The starting design is a 63-residue minibinder directed at a glutamine amidotransferase sequence from Planctomycetia. No binding was measured; every structure and effect described here comes from computational prediction.

Target sequence: MLGIGTGMQLLNVHQGGNLFLNIKEDLPNAVPHFDAHDPNHRHTLNVESDSLVGRVYGDGEIRVSSRHHMAIDEVAPGFRVTARCPDGVIEAIESEMMDWFALGTQFHPECGAASALDIRIFEEFIDGVRERITQEDLRLVA

Starting binder sequence: QSIRSVIVDIEGKSTKEIVKIVLKPLRYFKENPDPDSPDSLTLHDLLDSFKRQYKNYVTVIVD

Structure prediction before any mutation:
Amino acid sequence: MLGIGTGMQLLNVHQGGNLFLNIKEDLPNAVPHFDAHDPNHRHTLNVESDSLVGRVYGDGEIRVSSRHHMAIDEVAPGFRVTARCPDGVIEAIESEMMDWFALGTQFHPECGAASALDIRIFEEFIDGVRERITQEDLRLVA
Amino acid sequence: QSIRSVIVDIEGKSTKEIVKIVLKPLRYFKENPDPDSPDSLTLHDLLDSFKRQYKNYVTVIVD
């Protein structure tokens, strides 16, 4: 399962995590994650090197579109944080659960101005789902 | 804010084919933000999507 934007936040809440309901009020020192005057507002993304998002984006400077008022506060059990804005706001989560392959991004890799690296997020997600299905089939045969 | 989903059967399709099938509706949703769309999910529909994981399907949930 892939959750994008609010979809990531719902993955987290479903698994027992929680949200900041308003970044501006709850995290007053955060950078802007929404700009009403700039629909293409962006911020830097820091990724964990040993993760799906880290394999896609690598070590270079990464900037992503941002248009949200809420953010993950406490990440749910069974998820790992794999990307953050430099202000600490969570931007990606990945499942550590063996029985559920799930990925969440706060940024939108689907948008029409998305980079070739953003398209690789979808490729890696699809390949991850297939790999999980193959491993499950092997366990059932064994 | 309207929350929408794309659900795709991946059996018999290449990764590149599935990416194309997924991206087309996601980009359409981004370009056509209609909060009254019949494609919008309720909270109950979202919770059902989390409980109903079918083998050989991918689910993408997006605002």

The binder's second strand pairs with the target's first, with binder T59 and I61 making backbone hydrogen bonds to target L2 and I4. At the end of the chain, binder D63 hydrogen-bonds to target T6. Binder helix 1 lays I18, V19, V22, L23 and L26 against a target surface that includes F122 and I126, flanked by hydrogen bonds from binder T15 to target D127 and from binder R27 to the backbone of target E110. Helix 2 reaches target L10, L11, H14 and W100, mainly through binder F50.

Each variant adds swaps in the binder to the current lead, initially this design, and is compared with it.

## Variant 1: L23W+R27F

The predicted consequence of L23W+R27F is greatly weakened binding. In the lead, L23 rests against target E110 and F122, and R27 bonds to the E110 backbone. The variant cannot be placed reliably, so its contacts are unknown. Tryptophan may crowd the site, and phenylalanine cannot donate arginine's hydrogen bond.

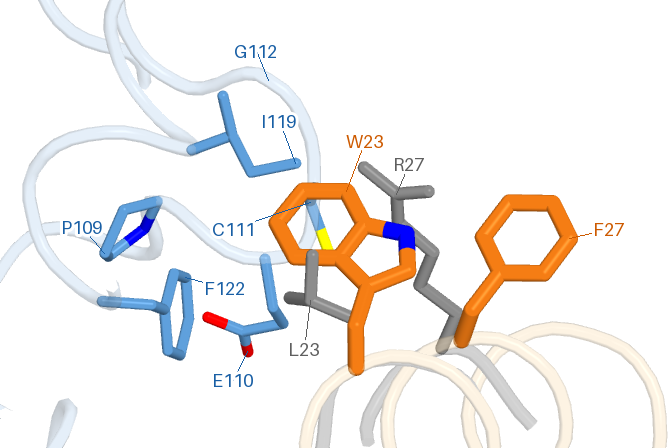
L23W+R27F near target E110, I119 and F122, with old side chains in gray, new ones in orange and target residues in blue. Throughout, dashed lines are the polar contacts of just the one model drawn; the text counts only contacts that most of the models share.

## Variant 2: I18E+V19I+V58A

With I18E+V19I+V58A, modelled binding is sharply diminished. All three original residues touch the target helix that runs through F122, F125, I126 and V129. No dependable arrangement emerges for the variant. A charge at 18 and a smaller side chain at 58 plausibly suit this nonpolar surface poorly, though V19I may also contribute.

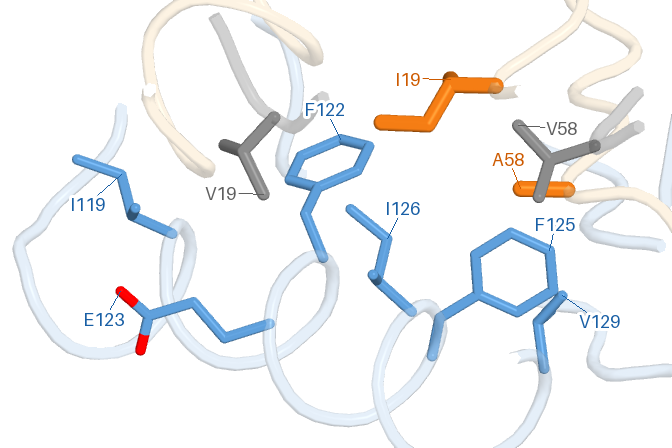
V19I and V58A beside target F122, F125, I126 and V129.

## Variant 3: K30M+N56Q

The K30M+N56Q variant is predicted to engage the target less strongly than the current lead. M30 settles against target E110 and C111, which lysine only grazed, while loop position 56 stays marginal to target I133. Helix 2 gains some contacts and loses others, including those of F50 with target L11 and H14. The local changes do not explain the decline.

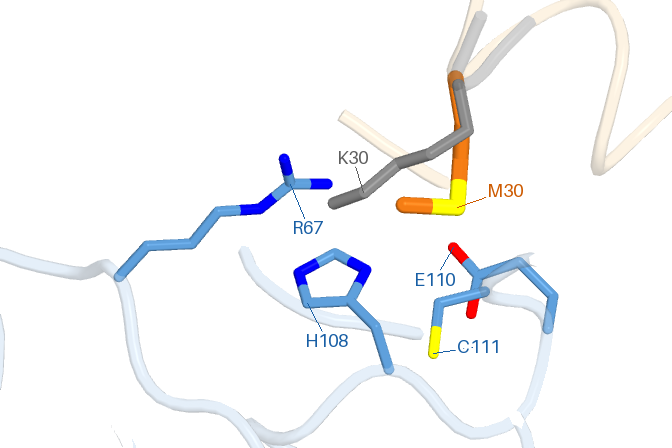
K30M beside target H108, E110 and C111.

## Variant 4: K30E+F50V+I61T

For K30E+F50V+I61T, predicted binding deteriorates. The variant's position on the target is uncertain. Valine offers less surface than F50, which spanned target M1, L10, L11, H14 and W100, and threonine puts a hydroxyl where I61 lay on target M1 and G7. E30 could also repel target E110.

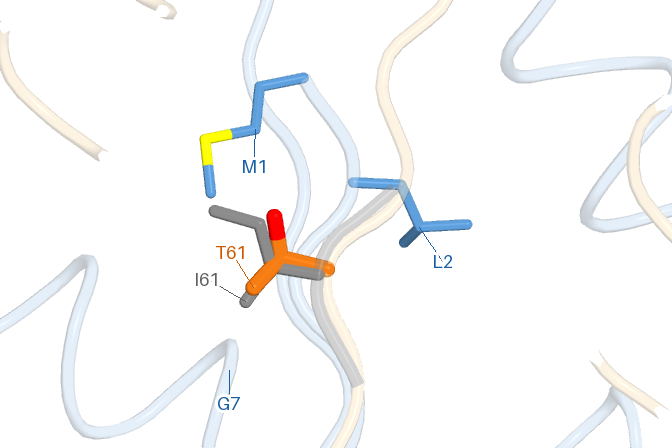
I61T beside target M1, L2 and G7.

## Variant 5: L47I+K51R

Carrying L47I+K51R, the binder is expected to attach more firmly. Neither original helix 2 residue had a stable contact with the target. I47 now nestles against target M1, L11, H14 and W100, while binder F50 withdraws from M1 and L11.

R51 forms a salt bridge with target D99, hydrogen-bonds to target Q15 and lies against target W100. Its flat guanidinium group can donate several hydrogen bonds and rest on an aromatic ring, which probably suits this patch. Both swaps are carried forward, although their separate contributions are unknown.

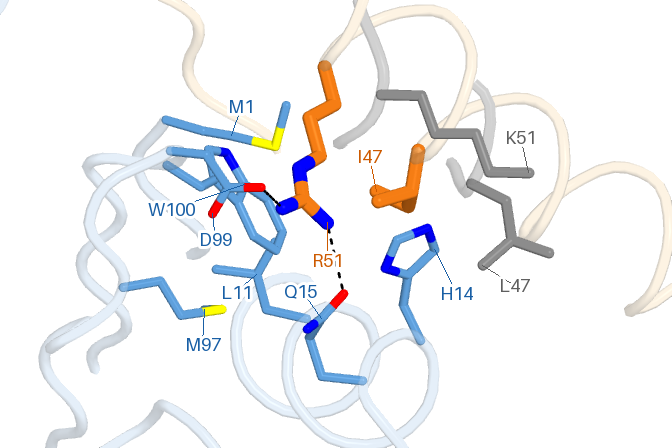
L47I+K51R near target L11, H14, Q15, D99 and W100, with the old binder laid onto the new pose.

## Variant 6: D48A+V62T

The D48A+V62T variant is predicted to bind more strongly than the current lead. On the binder strand, V62 simply touched target I4, whereas T62 hydrogen-bonds to its backbone. Threonine keeps the branched shape that favors strands while adding a hydroxyl. Position 48 only brushes target H14 before and after, but nearby R51 gains a hydrogen bond to that histidine. Both swaps join the lead.

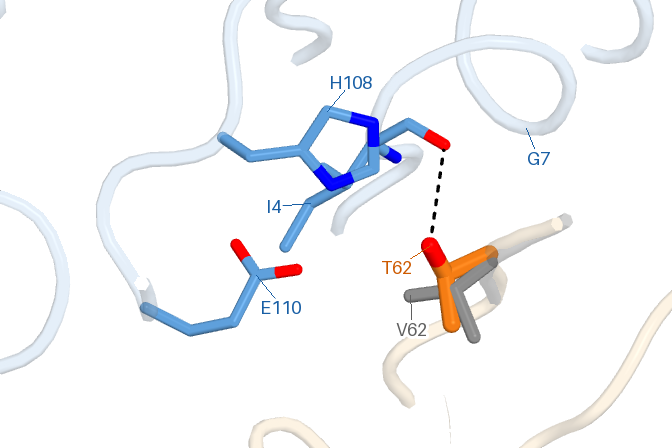
V62T beside target I4, G7, H108 and E110.

## Variant 7: K16R+L26I

K16R+L26I weakens predicted binding. L26 reached both target E110 and F122, but I26 keeps only E110, and R16 loses lysine's faint contact with target E123. Isoleucine branches closer to the backbone than leucine, which may keep it from reaching the aromatic ring.

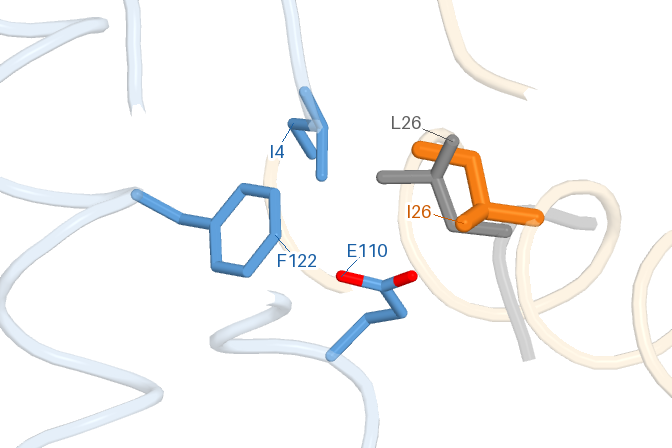
L26I beside target I4, E110 and F122.

## Variant 8: T15V+D63Y

Modelled binding is diminished by T15V+D63Y. V15 still rests on the target helix but lacks the hydroxyl with which T15 bonded to target D127 and R130. Y63 lies against target T6 and L10 and bonds to T6 through its own backbone, while binder I3 loses both of those residues. The added nonpolar contact apparently fails to repay these losses.

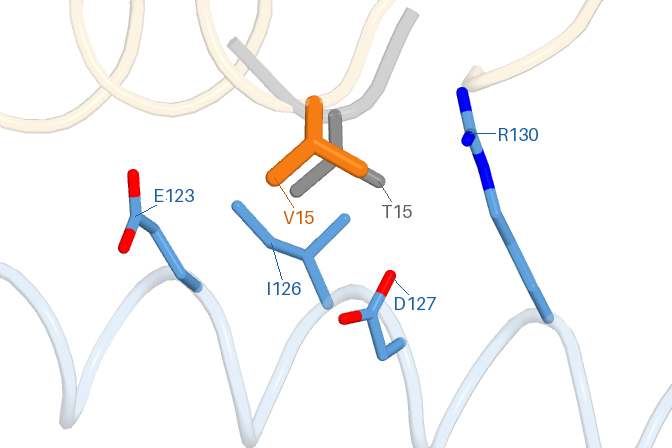
T15V beside target E123, I126, D127 and R130.

## Variant 9: R27K+A48Q+R51M

The R27K+A48Q+R51M variant engages the target far less strongly than the current lead in the prediction. K27 loses the hydrogen bond to the target E110 backbone. Q48 and M51 both touch target H14, and M51 retains target W100, but the salt bridge to target D99 and the bonds to H14 and Q15 disappear. Losing the polar contacts of both arginines is the likely cost.

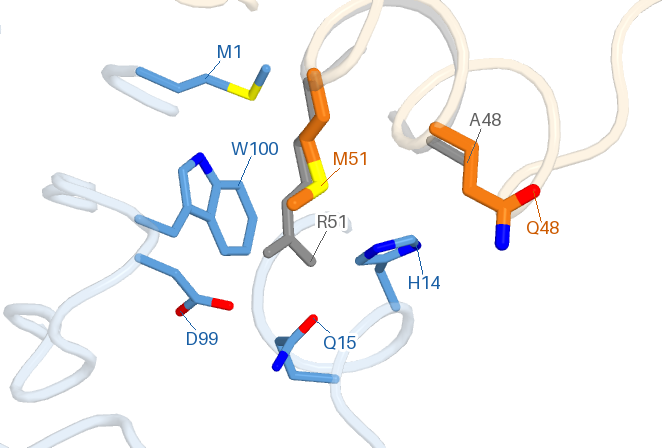
A48Q and R51M near target H14, Q15, D99 and W100.

## Variant 10: K30N+V60W

For K30N+V60W, computed binding falls relative to the current lead. Position 30 trades target H108 for E110. W60 keeps target L2, loses I4 and extends to F122, F125 and I126. Meanwhile, binder V19 loses target E123 and I126, and binder V22 loses F122. The large ring seems to compete with helix 1 for the same surface.

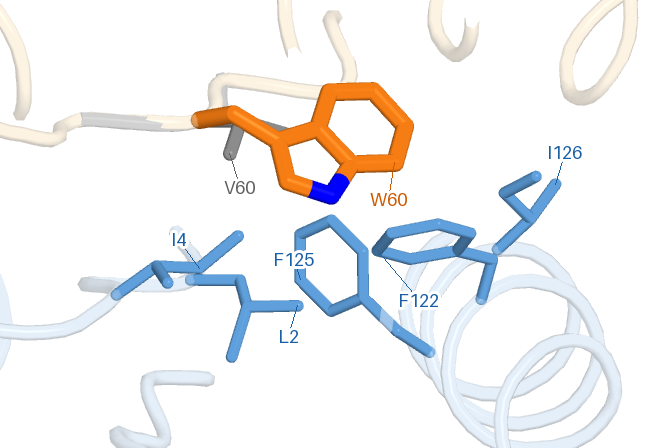
V60W among target L2, I4, F122, F125 and I126.

## Variant 11: H44L+F50L+T59V

Carrying H44L+F50L+T59V, the binder should attach more firmly, according to the model. H44 touched only target H14, whereas L44 also covers target V13. V59 preserves the backbone pairing with target L2 and presents a wholly nonpolar side chain to target M1. Position 50, by now peripheral, only skims M1 with either residue.

Elsewhere, binder D63 gains a hydrogen bond to target H108, and binder I47 loses target W100. Better nonpolar matching at 44 and 59 is a plausible source of the gain, and all three swaps are kept.

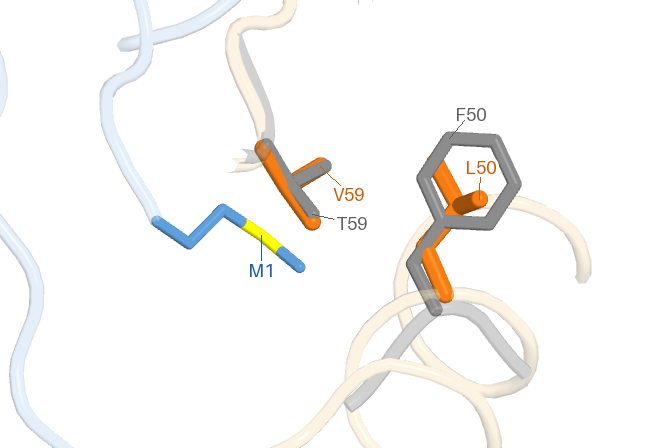
F50L and T59V beside target M1.

## Variant 12: V60T+I61E

The V60T+I61E variant is expected to bind much more weakly than the current lead. In the lead, V60 lies against target L2 and I4, and I61 against target M1, at the center of the strand pairing. The model finds no convincing placement for the variant. Burying a hydroxyl and a charge here would probably be costly.

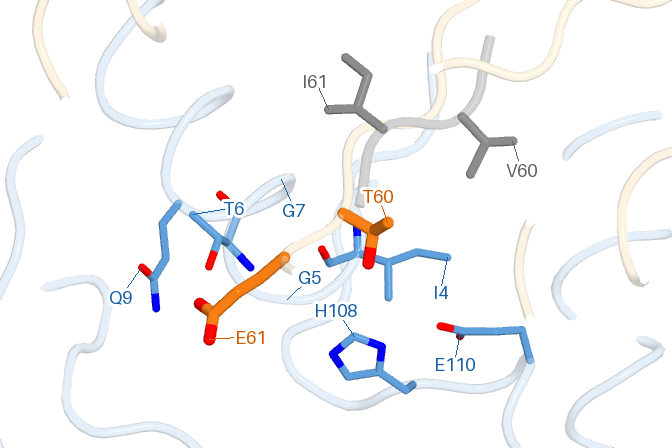
V60T+I61E near target I4, G5, H108 and E110, with the variant laid onto the earlier design's pose.

## Variant 13: K16M+L44K

The expected consequence of K16M+L44K is weakened binding. M16 makes fuller contact with target E123 than lysine did, but K44 leaves target V13 and H14 and finds no lasting partner. This fits a preference for a nonpolar residue at 44, though neither swap is tested alone.

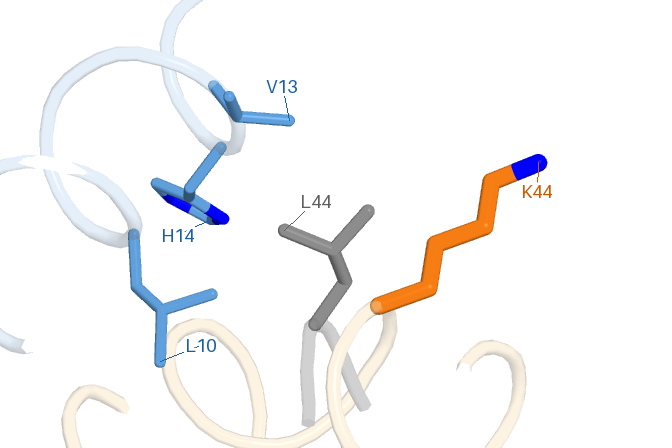
L44K beside target L10, V13 and H14.

## Variant 14: T15Y+R27K

T15Y+R27K lowers modelled binding. Y15 touches only target E123, giving up threonine's contact with I126 and its hydrogen bond to D127. K27 again fails to bond to the target E110 backbone, and binder V19 shifts from target F122 and E123 to I119. Helix 1 appears to sit less well without its flanking hydrogen bonds.

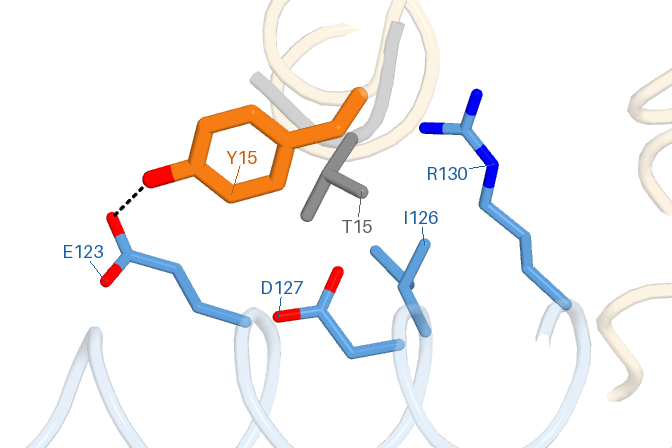
T15Y beside target E123, I126, D127 and R130.

## Variant 15: I47Y+D63Q

The I47Y+D63Q variant is computed to engage the target far less strongly than the current lead. I47 fitted against target L10, L11 and H14, but Y47 touches only target M1, and binder L44 moves from target V13 toward L10 and L11. Q63 still bonds to target T6 but loses the bonds to the T6 backbone and H108. Both replacements may be too long for their sites.

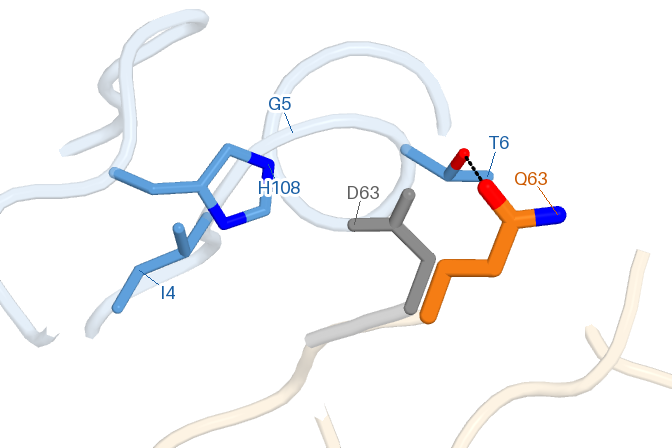
D63Q beside target I4, G5, T6 and H108.

## Variant 16: L50E+I61A

For L50E+I61A, predicted binding deteriorates steeply. A61 keeps the backbone bonds to target L2 and I4 but no longer reaches target M1. E50 touches M1 and hydrogen-bonds to target W100, at the price of bringing a charge to a largely nonpolar area. Intact strand pairing appears insufficient when the side chains around it fit poorly.

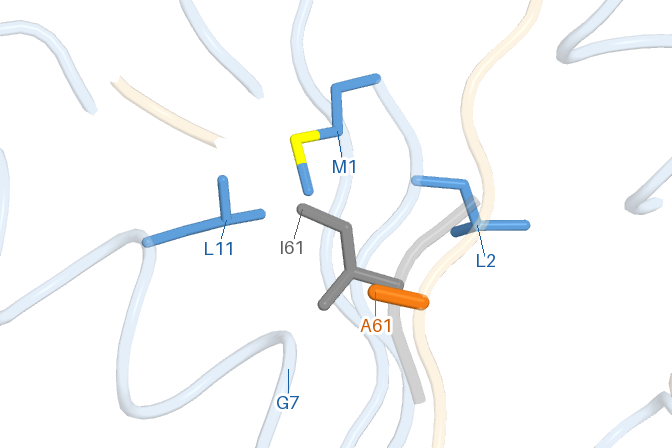
I61A beside target M1, L2, G7 and L11.

## Variant 17: Q1E+V59H

Carrying Q1E+V59H, the binder is expected to attach far less firmly. E1, at the binder's N-terminus, loses glutamine's contact with target T6. H59 keeps valine's contact with target M1 and its backbone pairing with target L2. Histidine is more polar and less suited to strands, but the contacts do not account for so large a drop.

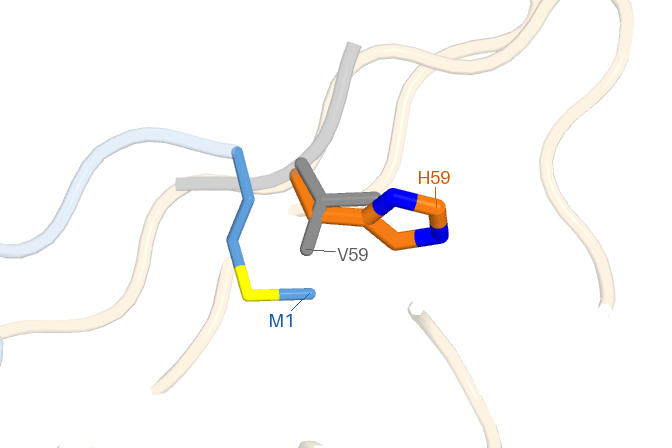
V59H beside target M1.

## Variant 18: R51K+D63R

The R51K+D63R variant is predicted to show much weaker binding than the current lead. K51 keeps the positive charge and still touches target W100, yet loses the salt bridge to D99 and the bonds to H14 and Q15. R63 touches target T6 without bonding to it or to H108. Arginine's shape, beyond its charge, thus seems to matter at 51, although the charge reversal at 63 may share the blame.

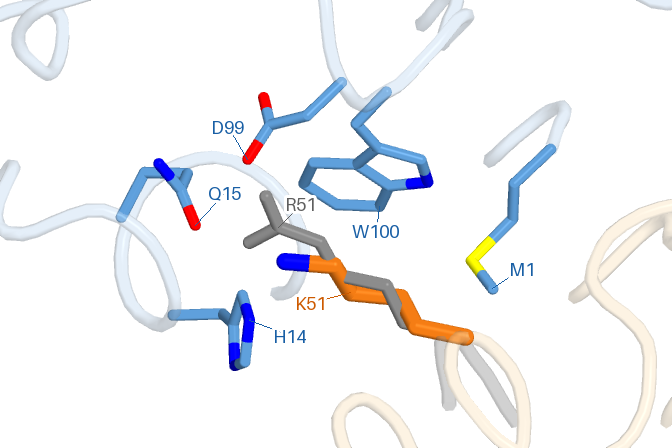
R51K near target H14, Q15, D99 and W100.

## Variant 19: I10F+I61N

I10F+I61N greatly weakens predicted binding. In the binder loop, F10 keeps target R130 but trades I133 for I126 and V129, which binder V58 vacates. N61 bonds to target E110 and loses both the M1 contact and the backbone pairing with target L2 and I4. Binder V58 now pairs with L2, suggesting that the strand has slipped out of register.

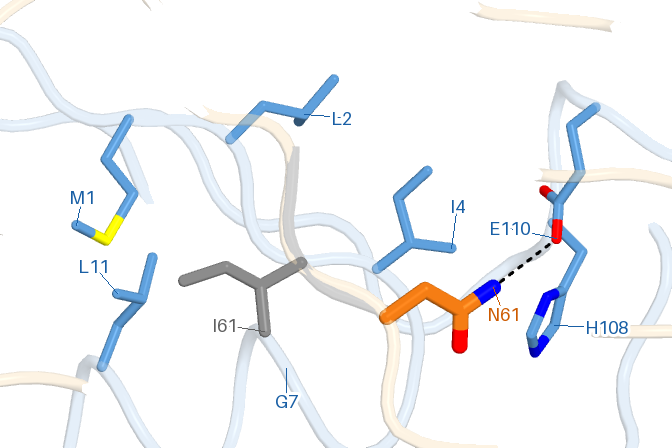
I61N near target M1, L2, I4 and E110.

## The final design and what this target favors

The best design overall is variant 11, which carries H44L+L47I+D48A+F50L+K51R+T59V+V62T. Its interface is modelled with confidence, and it is predicted to bind far better than the starting design.

Final binder sequence: QSIRSVIVDIEGKSTKEIVKIVLKPLRYFKENPDPDSPDSLTLLDLIASLRRQYKNYVVVITD

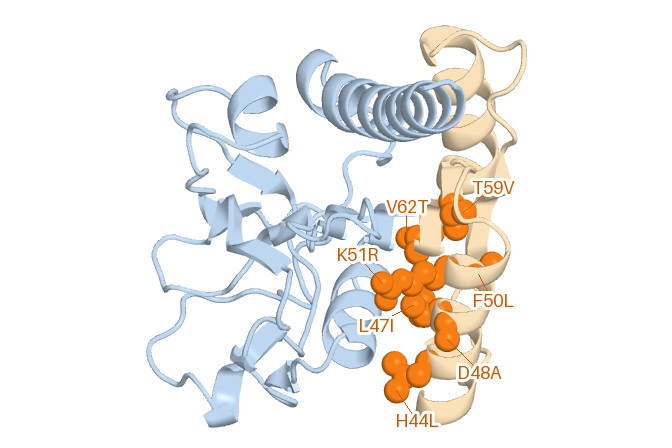
The whole final complex, with the target in pale blue, the binder in pale orange and side chains that differ from the start as orange spheres.

Because every variant combines swaps, preferences at single positions are inferences. The predictions favor a binder strand paired with target L2 and I4, with branched nonpolar side chains at 58 to 61. Every variant that replaces I61 with a smaller or more polar residue fares worse. Threonine suits 62, and a short acidic residue suits 63, where aspartate bonds to target T6 and H108.

On binder helix 2, the predictions favor leucine at 44 and isoleucine at 47 to cover target L10, L11, V13 and H14. They also favor arginine at 51, which engages target H14, Q15, D99 and W100 as neither lysine nor methionine does. On helix 1, they favor aliphatic residues at 18, 19, 22, 23 and 26 against target F122 and I126, with T15 and R27 supplying hydrogen bonds at either end.

The changes to avoid, on this computed evidence, are charges on the nonpolar contact surfaces, aromatic rings in place of well-fitted smaller residues, and swaps that give up the hydrogen bonds at binder positions 15, 27, 51 and 63.